Researcher: The target is TnpB, an accessory protein of bacterial IS66 family insertion sequence elements.

Its sequence: MRATSSFSEIYLYRPHVDMRKSINGLSQIVAEELKQNPCEGGLFVFISRDRATLKTLSWDNSGFALWRKRLEKEKFHWLKSTLEDSLAISYEQLDLLLSGLDIEKVKPHEKLSFQVFS

The starting 87-residue minibinder: GARRRRLEIPVVERGRSRRALAEVSWEVSDGVLELRIRPADPDADVDFDDLAPGSTPQEVYNRGDEYVLLIPAESRAARALLERLRR

Where do they meet?

Modeller: The binder's fourth strand pairs with the target strand running from Gly63 to Arg70, while binder loops reach nearby charged residues and the target's Ser22 and Asn24. Structures and outcomes alike are computed rather than measured, with each effect drawn from comparing predicted interfaces.

Researcher: The first candidate carries Q58W and N62A in the fourth strand, where Gln58 and Asn62 form backbone hydrogen bonds with target Arg68 and Phe64, respectively. Will the target be bound less tightly?

Modeller: No, far more tightly, by prediction, so this becomes the incumbent, the design to beat. The backbone bonds persist. Trp58 lies against target Leu66 as well as Arg68, and Ala62 against Phe64. Added nonpolar contact probably helps, though this comparison cannot separate the mutations.

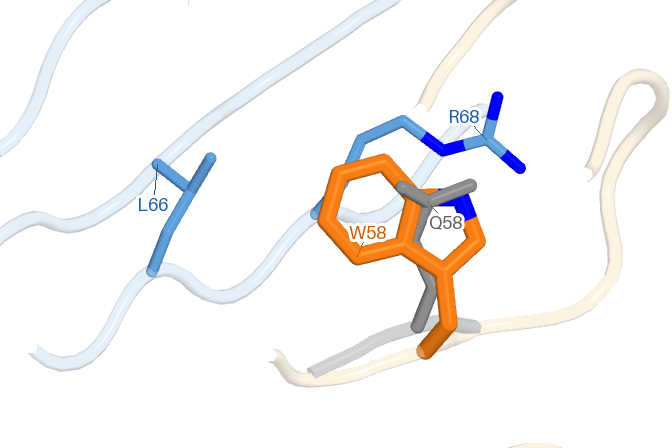
Q58W beside target Leu66 and Arg68, with the old side chain gray, the new one orange and target residues blue. In every panel, a dashed line is a polar contact in that particular model; the text goes by what most predictions agree on, which may be fewer bonds.

Researcher: S55T alters a loop serine that grazes target Arg68, Arg70 and Glu72. Candidate and incumbent should bind about equally: true or false?

Modeller: True, as modelled, and Ser55 stays. Threonine rests against target Arg70 and Glu72, but its extra methyl group apparently adds little.

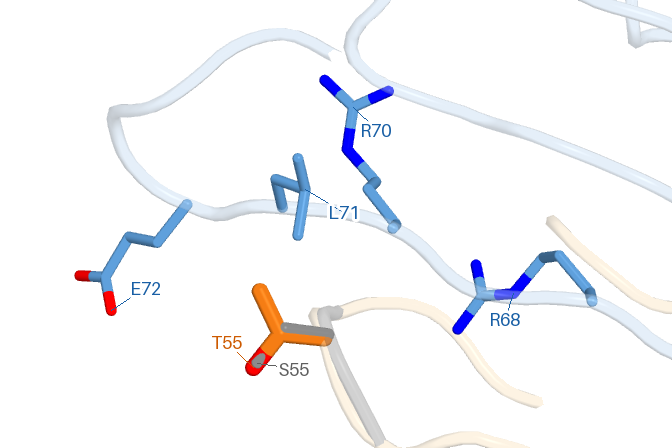
S55T with target Arg68, Arg70, Leu71 and Glu72.

Researcher: Binder Thr56 hydrogen-bonds through its backbone to target Arg68, Pro57 skims Trp67 and Arg68, and Ala62 pairs with Phe64. Are T56P, P57S and A62D likely to reinforce the interaction?

Modeller: Yes, reinforcement is predicted, and all three join the incumbent. Pro56, just before the strand, forms a backbone bond with target Arg70. Ser57 makes only light contact, and Asp62 keeps the pairing. Binder Ser55 now bonds to target Arg68, and Trp58 reaches target Lys55. Longer backbone pairing may explain the gain, but no single mutation can be credited.

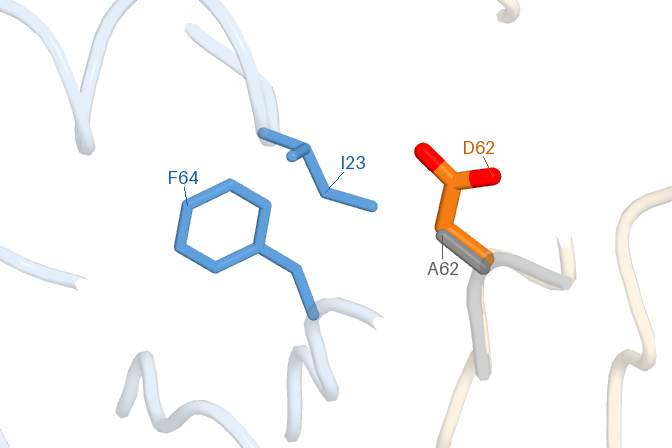
A62D with target Ile23 and Phe64.

Researcher: P56I and V60M replace that proline and a strand valine paired with target Leu66. Will the target be held less tightly?

Modeller: Yes, predicted binding weakens. Met60 adds contact with target Ile23 and Leu66, but Ile56 bonds to Arg68 instead of pairing with Arg70. That loss may outweigh the extra packing, although either mutation could be responsible.

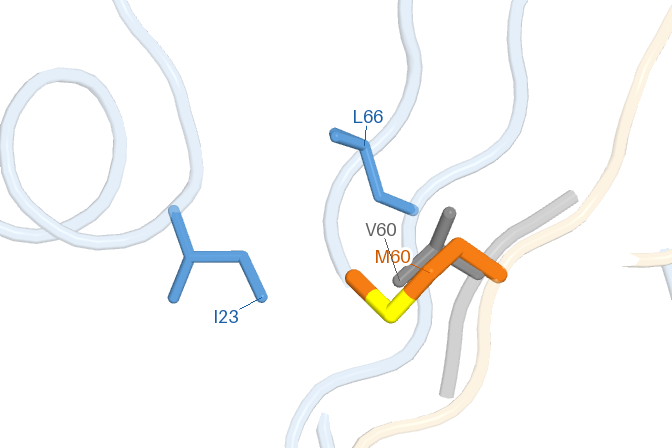
V60M with target Ile23 and Leu66.

Researcher: D49N changes a loop aspartate that forms salt bridges with target Lys55 and Arg68. Is it true that binding stays about equal?

Modeller: False; the candidate is predicted to bind worse. Asn49 hydrogen-bonds to target Arg68 and the Met19 backbone, but a neutral amide seems a poor substitute for a negative charge beside two basic side chains.

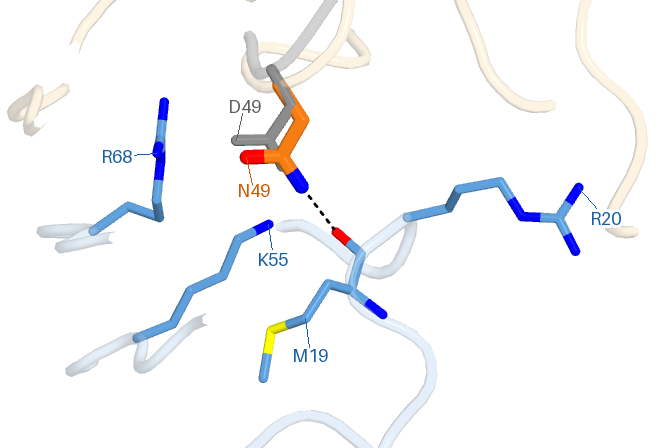
D49N with target Met19, Arg20, Lys55 and Arg68.

Researcher: The binder's loop residue Asp45 brushes target Ser22 and Asn24, Asp62 pairs with Phe64, and Tyr67, in the fifth strand, grazes Ile23. Should D45N, D62L and Y67R strengthen the interaction?

Modeller: No, it is expected to stay much the same, so the incumbent stands. Asn45 bonds to the target's Arg20 backbone, Leu62 sits against Ile23 and Phe64, and Arg67 finds no lasting partner. Gains and losses may cancel, or each may matter little.

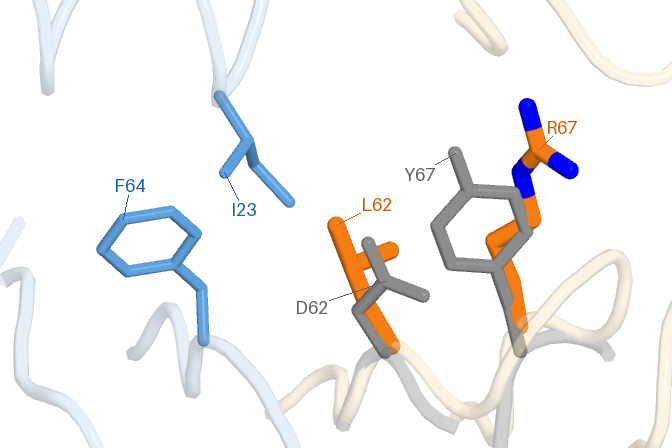
D62L and Y67R with target Ile23 and Phe64.

Researcher: D49P and W58Y replace the salt-bridging aspartate and the tryptophan lying across target Lys55, Leu66 and Arg68. Will binding loosen?

Modeller: Yes, greatly, in the prediction. Pro49 has no stable contact, and Tyr58 retains only target Arg68. Both the missing charge and the smaller ring plausibly contribute.

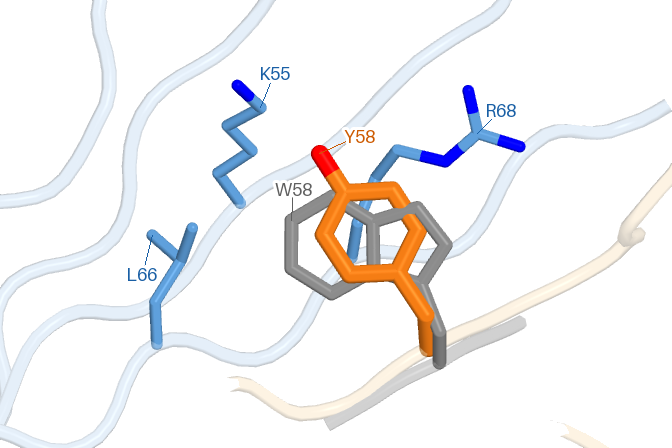
W58Y with target Lys55, Leu66 and Arg68.

Researcher: S55D changes the loop serine whose backbone bonds to target Arg68. True or false: it binds about as well as the incumbent?

Modeller: False; computed binding is far worse. Asp55 loses that bond and only skims target Arg68 and Arg70. Nearby arginines do not guarantee a salt bridge, and this position may suit a neutral side chain, since threonine is tolerated.

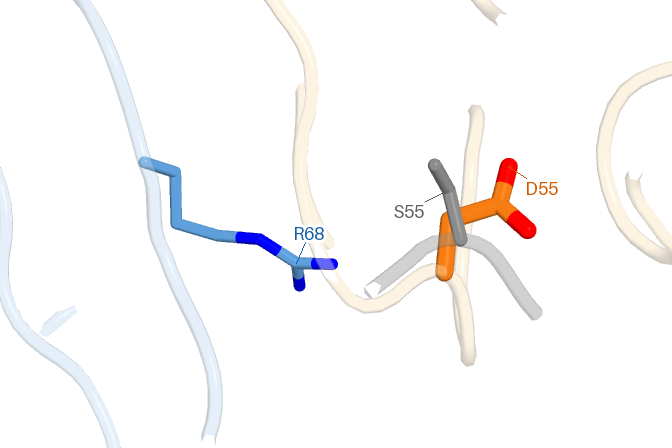
S55D with target Arg68.

Researcher: Binder Arg63, in the loop after the fourth strand, forms a salt bridge with target Asp60 and touches Ser62. Is R63D likely to reinforce the interaction?

Modeller: No, it is predicted to undermine it severely. Asp63 makes no steady contact. Reversing the charge removes the bridge and probably leaves two acids avoiding each other.

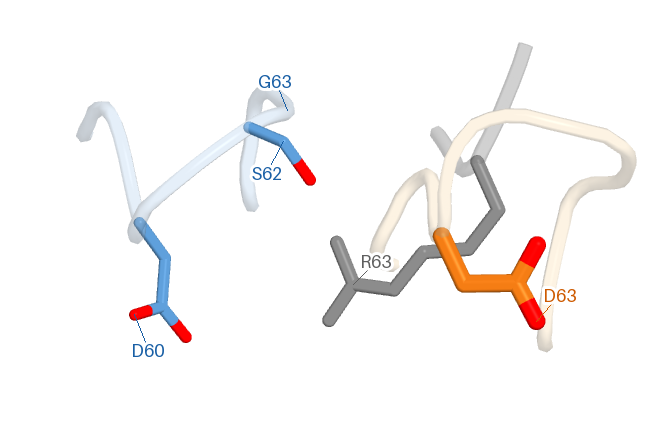
R63D with target Asp60, Ser62 and Gly63.

Researcher: P56Q and R63H replace the proline paired with target Arg70 and the arginine bridging to target Asp60. Will the target be bound less tightly?

Modeller: Yes, far less tightly, as modelled. Gln56 bonds to target Arg68 instead, and His63, shorter and mostly uncharged, has no lasting partner. Both ends of the binder strand lose an attachment, and either loss could matter.

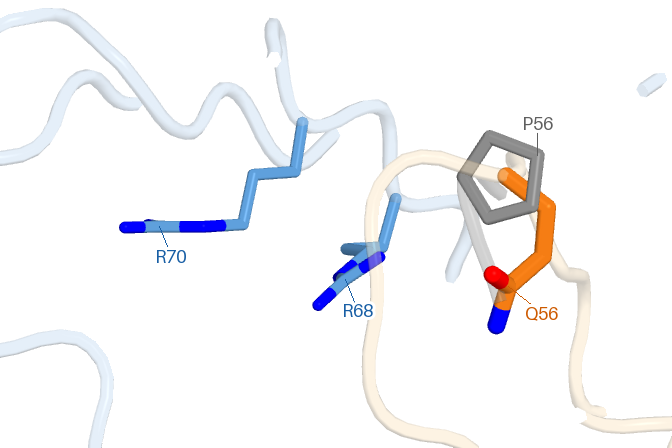
P56Q with target Arg68 and Arg70.

Researcher: E59R alters a strand glutamate that bonds to the target's Met1 backbone and touches Trp67, while R63Y replaces the bridging arginine. Is binding about equal?

Modeller: No, it is predicted to be far worse. Arg59 keeps target Trp67 but loses Met1, and Tyr63 touches Ser62 without bridging to Asp60. Packing apparently cannot replace those polar links, though each mutation's share is unknown.

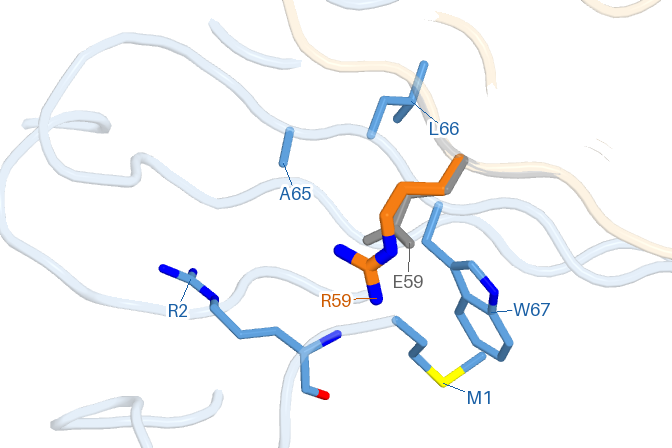
E59R with target Met1, Arg2, Ala65, Leu66 and Trp67.

Researcher: Y61F changes a strand tyrosine resting on target Ala65, and R63T removes the partner of target Asp60. Are they likely to strengthen the interaction?

Modeller: No, a weaker one is expected. Phe61 still rests on target Ala65, whereas Thr63 has no consistent contact, making the lost salt bridge the likelier cause.

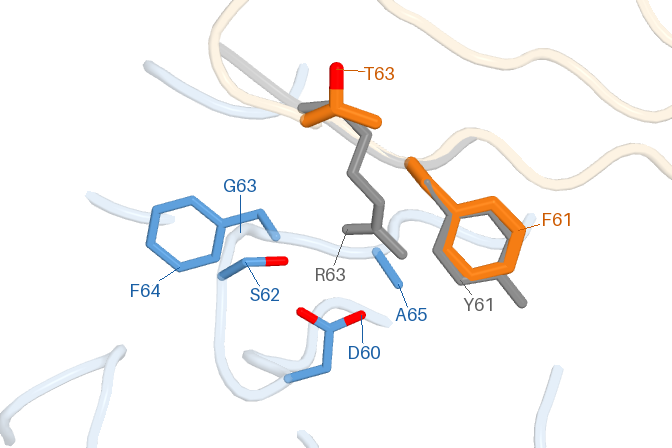
Y61F and R63T with target Asp60, Ser62, Gly63, Phe64 and Ala65.

Researcher: D49A alone replaces the aspartate bridging target Lys55 and Arg68. Will the hold be looser?

Modeller: Yes, much looser, by prediction. Ala49 has no steady contact, and no other contacts change, which suggests that the carboxylate is what counts.

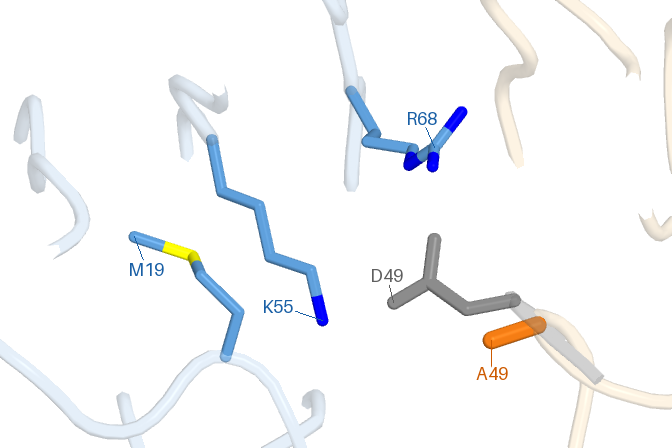
D49A with target Met19, Lys55 and Arg68.

Researcher: D45E changes the loop aspartate that brushes target Ser22 and Asn24. Candidate and incumbent bind about equally: true or false?

Modeller: False; the candidate is predicted to bind better and becomes the incumbent. Glu45 settles against target Ser22, and binder Val60 gains packing with target Leu66. The extra methylene probably provides reach while preserving the charge.

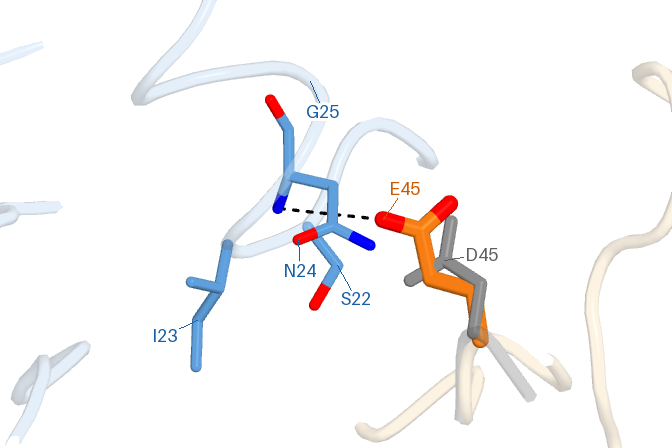
D45E with target Ser22, Ile23, Asn24 and Gly25.

Researcher: In this incumbent, Ser55 still bonds through its backbone to target Arg68. Is S55D likely to reinforce the interaction here?

Modeller: No, modelled binding is weaker. Asp55 loses that bond and lies against target Glu72, where the like charges probably repel.

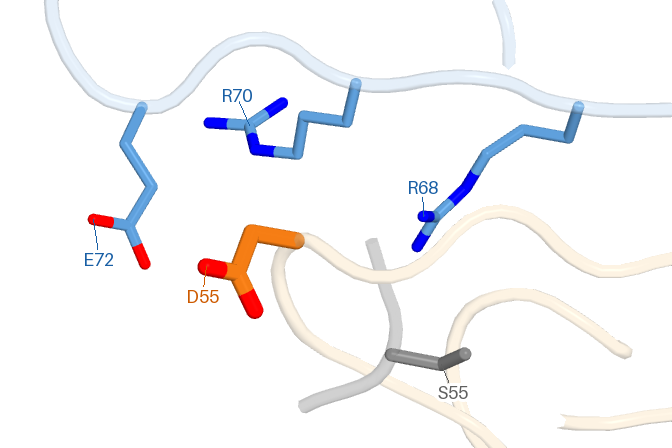
S55D with target Arg68, Arg70 and Glu72, the old binder laid onto the new pose.

Researcher: E45D and W58Q restore two starting residues, replacing the glutamate on target Ser22 and the tryptophan on target Lys55, Leu66 and Arg68. Will the target be bound less tightly?

Modeller: Yes, a large loss is predicted. Asp45 has no stable contact, and Gln58 keeps only target Arg68, including the backbone bond. Side-chain packing thus seems important beyond strand pairing, though both mutations may share the cost.

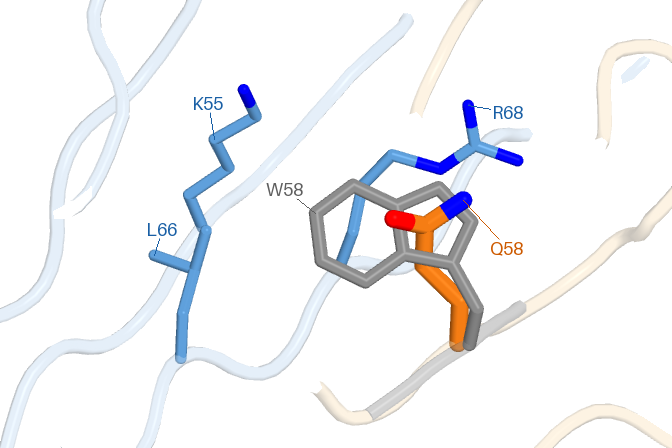
W58Q with target Lys55, Leu66 and Arg68.

Researcher: Which design is best overall?

Modeller: The one carrying D45E, T56P, P57S, Q58W and N62D, the last by way of alanine. It is predicted to bind far better than the starting design, with a confidently modelled interface.

Its sequence: GARRRRLEIPVVERGRSRRALAEVSWEVSDGVLELRIRPADPDAEVDFDDLAPGSPSWEVYDRGDEYVLLIPAESRAARALLERLRR

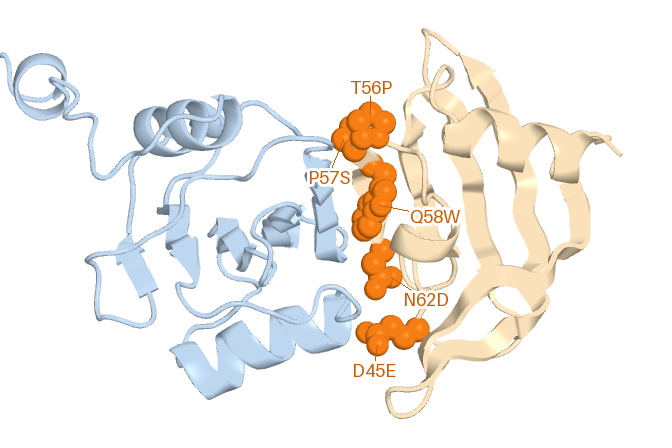
The whole final complex, with the target pale blue, the binder pale orange and side chains that differ from the start as orange spheres.

Researcher: What does this target want from a binder?

Modeller: The predictions favor backbone pairing from binder positions 56, 58, 60 and 62 to target Arg70, Arg68, Leu66 and Phe64, respectively. They also favor complementary charges around that strand: binder Asp49 for target Lys55 and Arg68, and binder Arg63 for target Asp60. Binder Arg76, in a helix, bridges to target Glu72 as well, though no candidate tests it.

For packing, they favor glutamate's reach at binder position 45 and a broad tryptophan ring at 58. Proline appears preferred at 56, although the evidence at both 56 and 58 comes from combined mutations. Position 62 looks more permissive, keeping its backbone bond with every side chain tried.

The predictions argue against removing the binder's charge at 49 or 63, shrinking the side chain at 58, or placing aspartate at 55, where small, neutral serine or threonine fares better.